The target is a heavy-metal-associated domain-containing protein from a Peptococcaceae bacterium.

Target sequence: MSWYFQNKNQIDSALLIITNMSTKEDFLKIKNEFMSVEGIKDVKYYPSKRIQVLYDNGKITLQHLTMILDKTGYKYVKRACRNCMK

Starting nanobody, numbered sequentially along the chain: QVKLQQSGGGLVQPGGSLRLSCAASESISSSYYAGWYRQAPGNQRELVATISGIGNAHYADSVKGRFTISRDNAKNTVYLQMNNLEPGDTAVYYCNLLRLRPRPPPSDYWGQGTQVTVSS

Predicted starting complex, target first:
Amino acid sequence: MSWYFQNKNQIDSALLIITNMSTKEDFLKIKNEFMSVEGIKDVKYYPSKRIQVLYDNGKITLQHLTMILDKTGYKYVKRACRNCMK
Amino acid sequence: QVKLQQSGGGLVQPGGSLRLSCAASESISSSYYAGWYRQAPGNQRELVATISGIGNAHYADSVKGRFTISRDNAKNTVYLQMNNLEPGDTAVYYCNLLRLRPRPPPSDYWGQGTQVTVSS
Repeated sequence: MSWYFQNKNQIDSALLIITNMSTKEDFLKIKNEFMSVEGIKDVKYYPSKRIQVLYDNGKITLQHLTMILDKTGYKYVKRACRNCMK
Repeated sequence: QVKLQQSGGGLVQPGGSLRLSCAASESISSSYYAGWYRQAPGNQRELVATISGIGNAHYADSVKGRFTISRDNAKNTVYLQMNNLEPGDTAVYYCNLLRLRPRPPPSDYWGQGTQVTVSS
């Protein structure tokens, strides 16, 4: 129950709306912050002030993502659901 | 439990400088964000500066160019160098460590607060 699950890295994603992200430079600052953290694999931009954060759920939790954002001065809408695009 | 001991505040004239220190009771590493926050009377606590484990720093717009955050992992200490101080910088300053270890959940640790007063 088992050795196989313990050896499987699972990549989760979170979609966040960053309300004061206005420019590509803002996105790059946010991406730089996340990419410096162990367990974060990628940060993707989507229109309408959205980002998708890809992370190893054995190393990073959704709570970590929001705590990191709190330290950057960027504001987000807490609709944190792993795959919530609806 | 991480304990944070702050020092270095006080009274200073406008244009002056202070260096705040925050010593941690355990080794700090690349899995820690460190930061300084401040709170003036009647206001909510606000971010001043943060630094990641690999040295990426972020500053509030109001302090950019005047304040510098740094960390010395050998001394388990985080610093805030405050130059060209203004009356609007008057506040209680708090240091913060965020531990980003997966399991147990992340933990925020706060120092006791240090008064900084900028007055002629």

Nothing here comes from a binding experiment; every structure and effect is a prediction.

We begin with Y33R, which is predicted to reduce binding. The binder's Y33, in CDR1, hydrogen-bonds to the target's E33 and rests against its K71. Arginine might seem a natural partner for a glutamate, but the variant has no reliable docked position. It gives up the aromatic ring and brings positive charge near the lysine, either of which could be responsible.

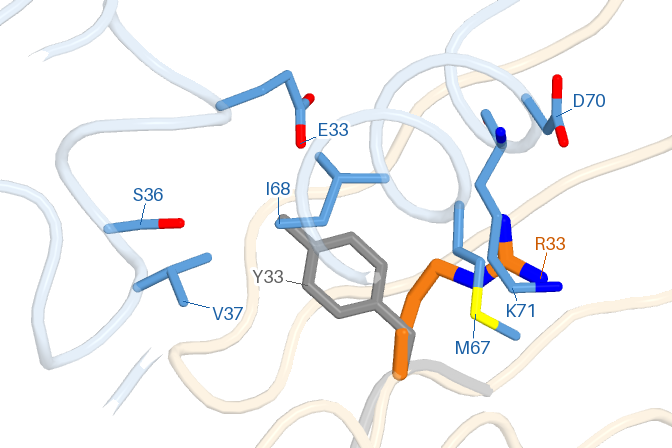
Y33R laid onto the earlier pose near target E33 and K71, with the old side chain in gray, the new one in orange and target residues in blue. Only one of the repeated predictions is pictured each time, with dashes for its possible hydrogen bonds; a bond that most other predictions lack is treated as absent in the text.

Judged against the current lead, still the starting design, L98P has a looser predicted hold. The binder's L98, in CDR3, lies against M67 and K71 on a target helix. With proline, no convincing complex emerges. Its short ring probably cannot cover the same surface, and it also restricts the loop's backbone.

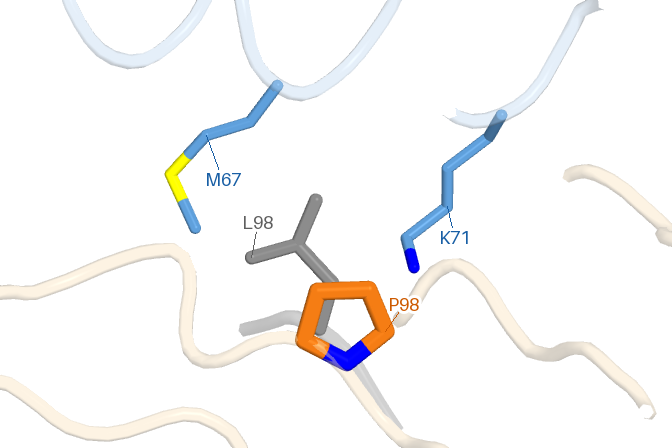
L98P laid onto the earlier pose, beside target M67 and K71.

Carrying L100Y, the binder is expected to attach less firmly. This CDR3 leucine nestles among the target's V37, H64 and I68, a largely nonpolar patch. The tyrosine variant cannot be placed with confidence, which suggests that the patch suits a compact aliphatic group better than a long ring with a polar tip.

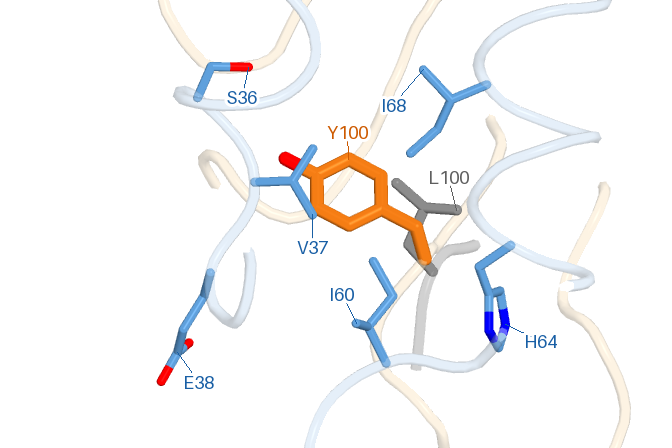
L100Y among target V37, H64 and I68.

Next is P106H, which leaves predicted binding about the same. The CDR3 proline sits against the target's Q63, H64 and M67, whereas histidine keeps no consistent contact. Elsewhere, the binder's N56 gains a hydrogen bond to the target's E33. The gain may offset the loss, or the proline's packing may matter little. The current lead keeps P106.

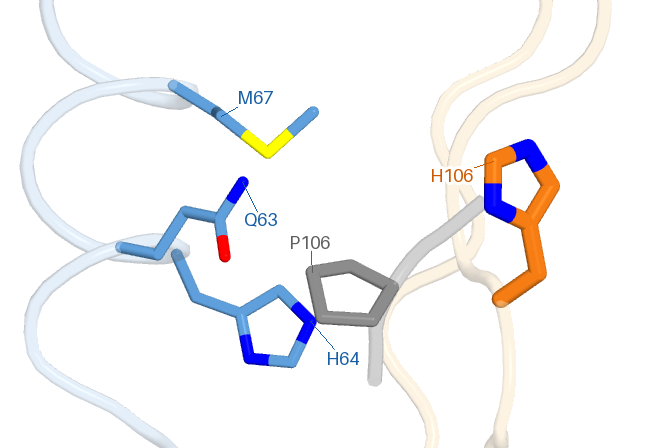
P106H beside target Q63, H64 and M67.

Compared with the current lead, N96Y grips the target more loosely in the prediction. The binder's N96, at the base of CDR3, hydrogen-bonds to the target's K71, as does the framework residue Y37. After the mutation, the binding arrangement is uncertain. A small amide can accept a hydrogen bond from lysine in a confined space, and a tyrosine probably crowds that space.

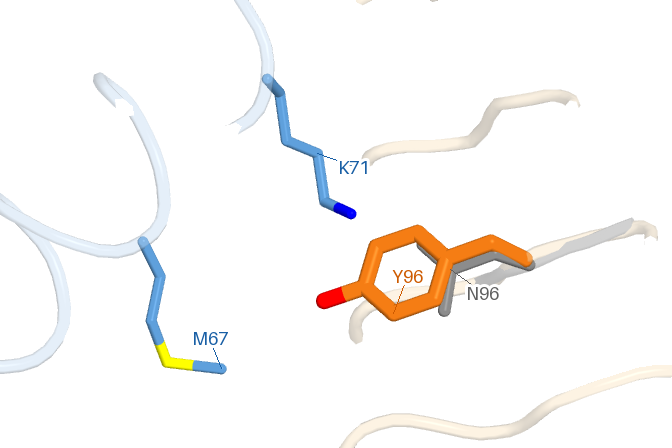
N96Y laid onto the earlier pose, near target M67 and K71.

With D108G, the binder should attach less firmly, according to the prediction. The CDR3 aspartate only grazes the target's M67 and K71, yet the glycine variant finds no dependable way to dock. Such light contact hardly explains the result. A negative charge near the lysine may help even at a distance, or glycine may make the loop too flexible.

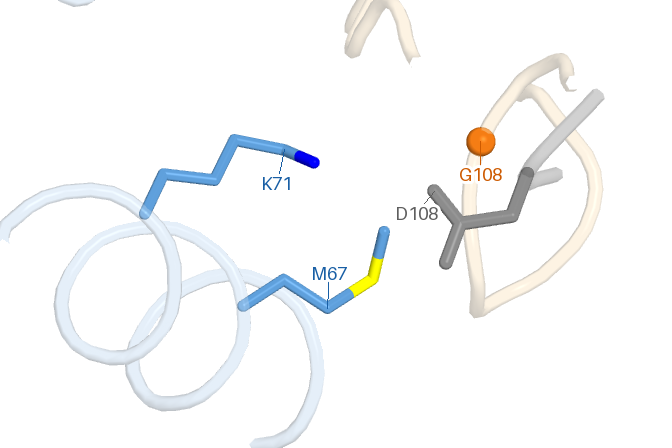
D108G near target M67 and K71.

For P104Y, the predicted call is enhanced binding. The CDR3 proline has no lasting contact with the target, while the tyrosine hydrogen-bonds to the target's H64 through its own backbone. Its neighbors engage too: the binder's P102 now touches the target's E38, and the binder's R103 lies against the target's K59, with a hydrogen bond joining their backbones.

The new contacts do not involve the tyrosine ring. Replacing proline frees a backbone NH and relaxes a conformational restraint, so the benefit plausibly comes from letting the loop settle against the target. This variant becomes the current lead.

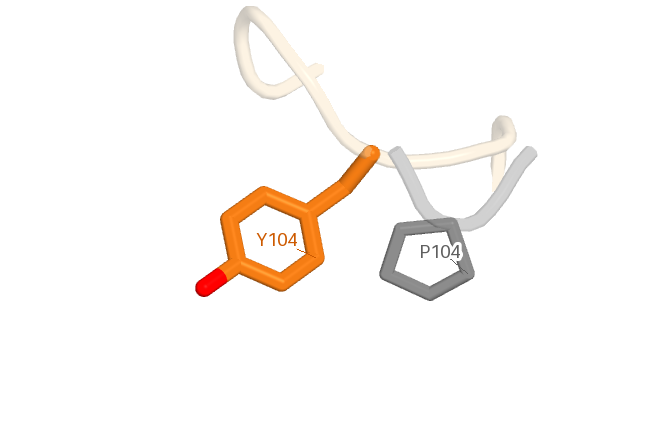
P104Y, with no target residue close enough to be drawn.

Set against that lead, the modelled hold of N56Q is neither firmer nor looser. The binder's N56, in CDR2, hydrogen-bonds to the target's E33. The longer glutamine keeps that bond, packs against the target's K29 and E33, and hydrogen-bonds to the backbone of K29. The added contacts bring no clear benefit, perhaps because ordering a more flexible side chain has a cost. N56 stays.

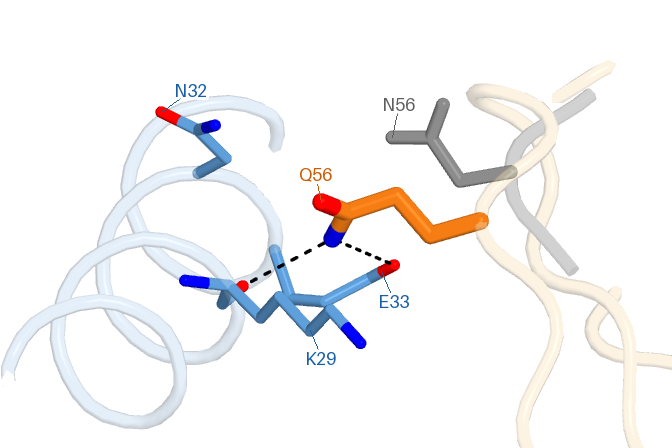
N56Q beside target K29, N32 and E33.

Carrying Y32Q, the binder is predicted to attach more firmly. Neither tyrosine nor glutamine at this CDR1 position makes persistent contact with the target. The visible change is next door, where the binder's Y33 now packs against the target's E33. The effect therefore seems indirect, perhaps a small adjustment in how CDR1 presents that ring. Y32Q joins P104Y in the current lead.

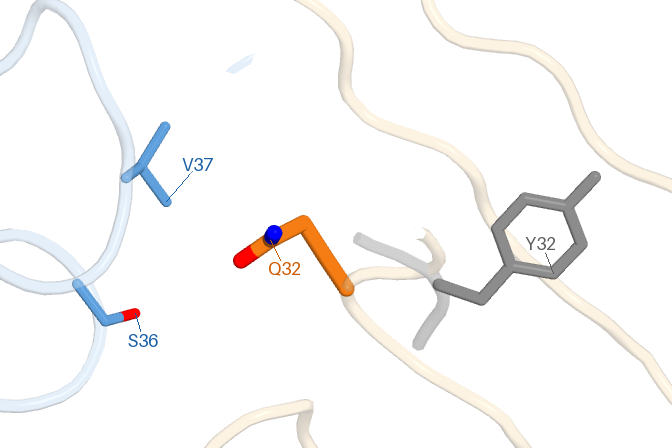
Y32Q near target S36 and V37.

We turn to R101E, which reduces predicted binding. Both the arginine and the glutamate at this CDR3 position merely brush the target's K59 and H64, so the contacts do not explain the decline. Reversing the charge might alter the loop's shape or its longer-range electrostatics. A nearby lysine evidently does not guarantee that an acidic residue will help.

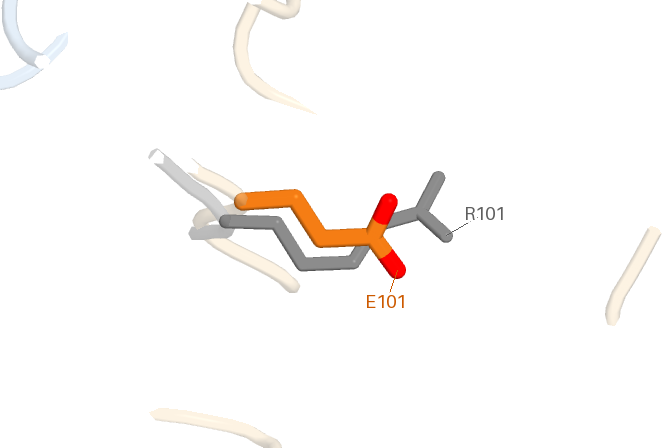
R101E, with no target residue near enough to be shown.

Judged against the current lead, S52N has a looser computed hold. Serine and asparagine at this CDR2 position both hydrogen-bond to the target's E33, but the surroundings suffer. The binder's Y33 loses its packing with the target's T72, and the binder's I54 comes away from the target's N32 and E33. The larger side chain probably preserves its own bond by pushing its neighbors out of place.

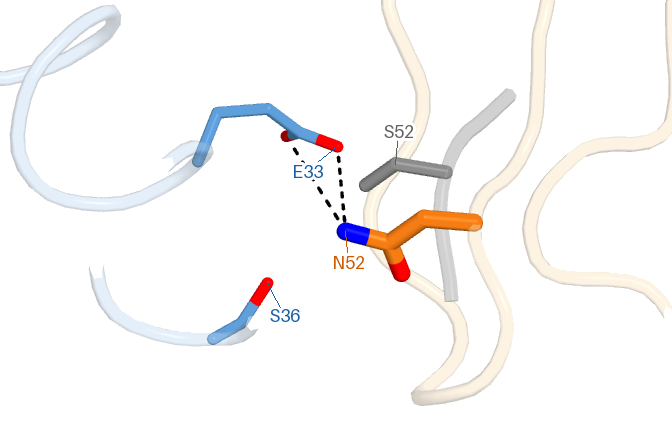
S52N beside target E33 and S36.

With Y33Q, the binder is expected to attach far less firmly. In the current lead, the binder's Y33 hydrogen-bonds to the target's E33 and packs against E33, I68, K71 and T72, bridging two helices. Glutamine could in principle supply the hydrogen bond, but the variant has no trustworthy docking arrangement. Together with the arginine result, this suggests that the broad, rigid ring matters.

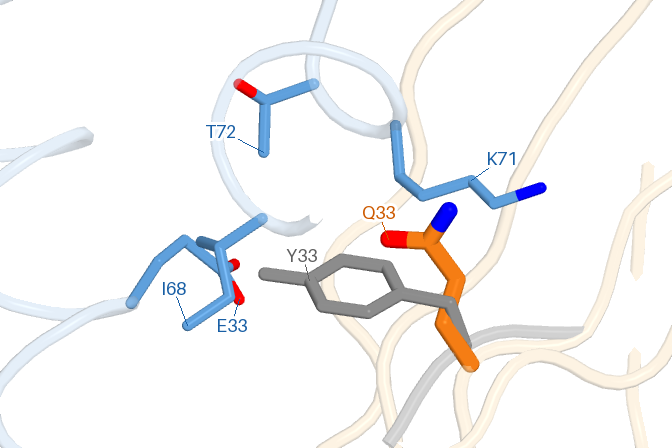
Y33Q laid onto the earlier pose, among target E33, I68, K71 and T72.

The prediction for N56R is sharply reduced binding. Where asparagine makes a hydrogen bond, arginine packs against the target's E33 and forms a salt bridge with it. Meanwhile, the binder's S52 loses its hydrogen bond to that glutamate, its I54 leaves the target's N32, and its Y33 leaves the target's T72. Since glutamine is tolerated here, the likely trouble is that the still longer, charged arginine disrupts a network that shares one glutamate.

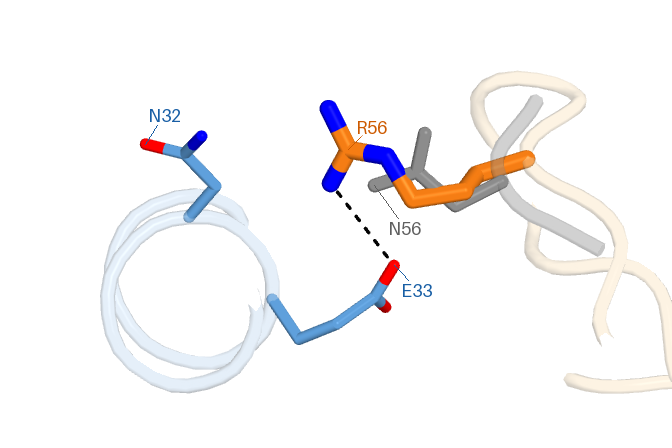
N56R beside target N32 and E33.

Relative to the current lead, the predicted hold of Q32L is much looser. Unlike glutamine, leucine reaches the target's V37 and I68. The binder's L47 also gains contact with the target's K71, and its D108 with the target's M67. However, CDR2 pays: S52 loses its bond to the target's E33, and I54 no longer rests on the target's N32 and E33. Engaging the nonpolar patch from this position may shift the binder at the expense of more valuable contacts.

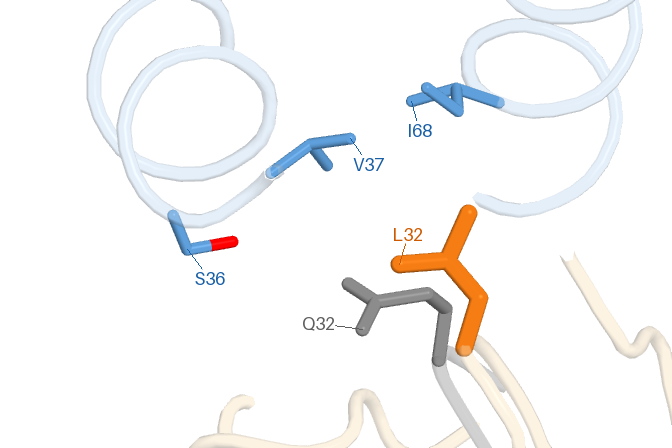
Q32L near target S36, V37 and I68.

Carrying P102I, the binder is predicted to attach about as firmly as before. Proline and isoleucine at this CDR3 position both lie against E38 and K59 in the target's loops. Either can apparently offer a modest nonpolar surface to these long side chains, and proline's rigidity seems unnecessary. The current lead retains P102.

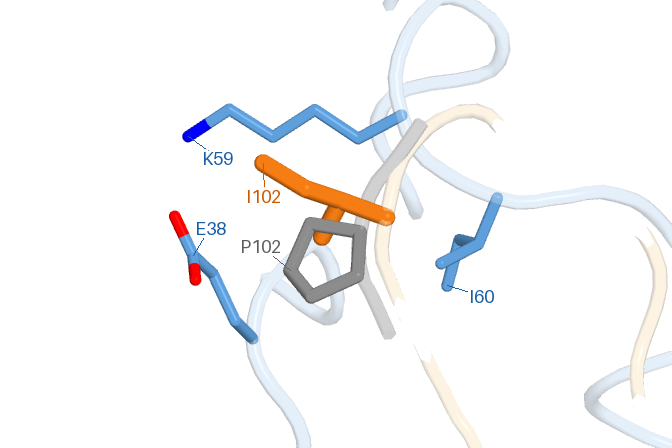
P102I beside target E38, K59 and I60.

Next comes T50D, for which predicted binding drops steeply. The binder's T50, at the start of CDR2, hydrogen-bonds to the backbone of the target's K71. With aspartate, the binder docks differently, and the new residue forms a salt bridge with the target's R79. Threonine's hydroxyl can donate a hydrogen bond to a backbone carbonyl, while a charged aspartate cannot, which may explain why the original arrangement is abandoned.

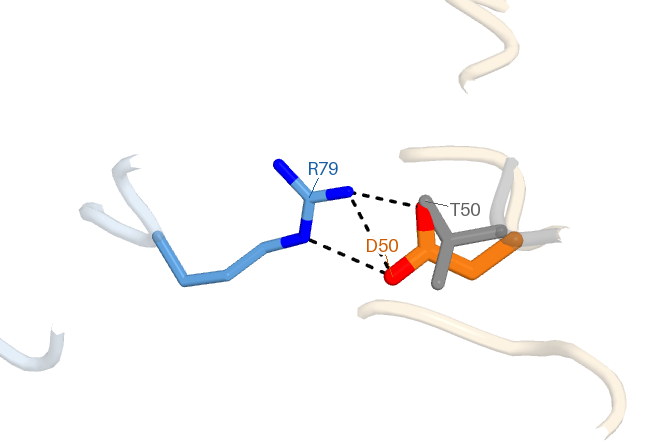
T50D and target R79, with the old binder laid onto the new pose.

Judged against the current lead, H58Y has a firmer predicted hold. The CDR2 histidine rests on the target's T72 and G73. Tyrosine gives up G73 but keeps T72, and reaches the target's E33 to pack against it and form a hydrogen bond. The binder's framework L47 also gains packing with the target's K71. The longer ring seems able to join the network around the glutamate without displacing other partners. H58Y is carried into the current lead, alongside Y32Q and P104Y.

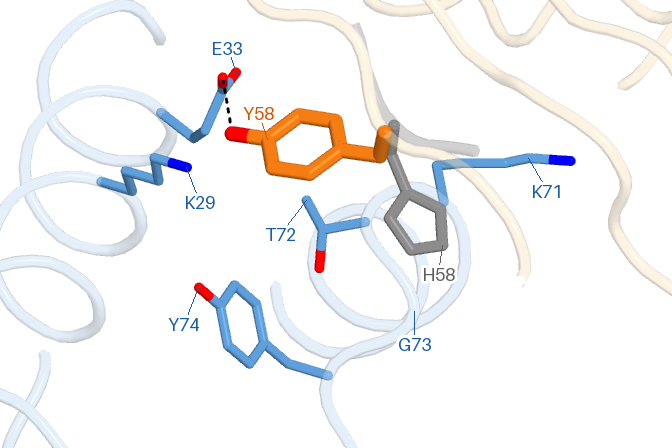
H58Y near target E33, K71, T72 and G73.

With Y33G, the binder is expected to attach much less firmly. Glycine removes the side chain that hydrogen-bonds to the target's E33 and packs against E33, I68, K71 and T72, and no credible complex is found. Arginine, glutamine and glycine all fall short here, consistent with a need for tyrosine's combination of ring and hydroxyl.

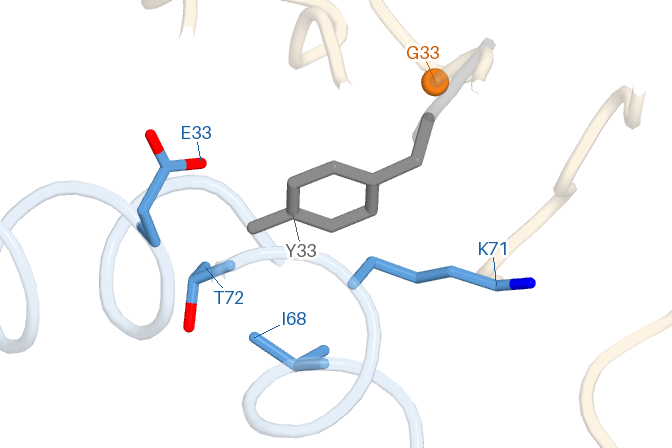
Y33G laid onto the earlier pose, among target E33, I68, K71 and T72.

The best design overall is Y32Q/H58Y/P104Y. It is predicted to bind far better than the starting nanobody, although confidence in its modelled interface is only moderate.

Final sequence: QVKLQQSGGGLVQPGGSLRLSCAASESISSSQYAGWYRQAPGNQRELVATISGIGNAYYADSVKGRFTISRDNAKNTVYLQMNNLEPGDTAVYYCNLLRLRPRYPPSDYWGQGTQVTVSS

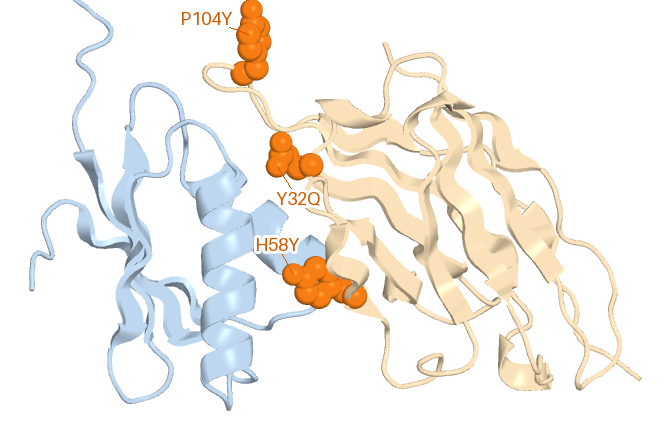
The whole final complex, with the target in pale blue, the binder in pale orange and the side chains that differ from the start as orange spheres.

The predictions favor a binder organized around the target's E33 and K71. Around E33, they favor neutral hydrogen-bond donors that fit together: tyrosines at binder positions 33 and 58, a small serine at 52, and asparagine or glutamine at 56, with I54 packing alongside. Around K71, the favored design supplies hydrogen bonds from Y37 and N96, a hydroxyl from T50 to the target's backbone, and packing from L47. Its D108 forms a salt bridge with the lysine in the final model.

The target's H64, M67 and I68 appear to suit the leucines at binder positions 98 and 100. Farther along CDR3, the predictions favor keeping R101 and having a loop whose backbone can reach the target's K59 and H64, as it does with tyrosine in place of proline at 104. Binder positions 102 and 106 tolerate the substitutions tried, while 32 does best with a glutamine that stays clear of the target.

The predictions argue against removing the binder's Y33 ring or D108 side chain, enlarging positions 52, 96 or 100, placing proline at 98 or leucine at 32, and adding charge at 50 or 56. On this target, even a new salt bridge or nonpolar contact is disfavored when it comes at the cost of the arrangement around E33 and K71.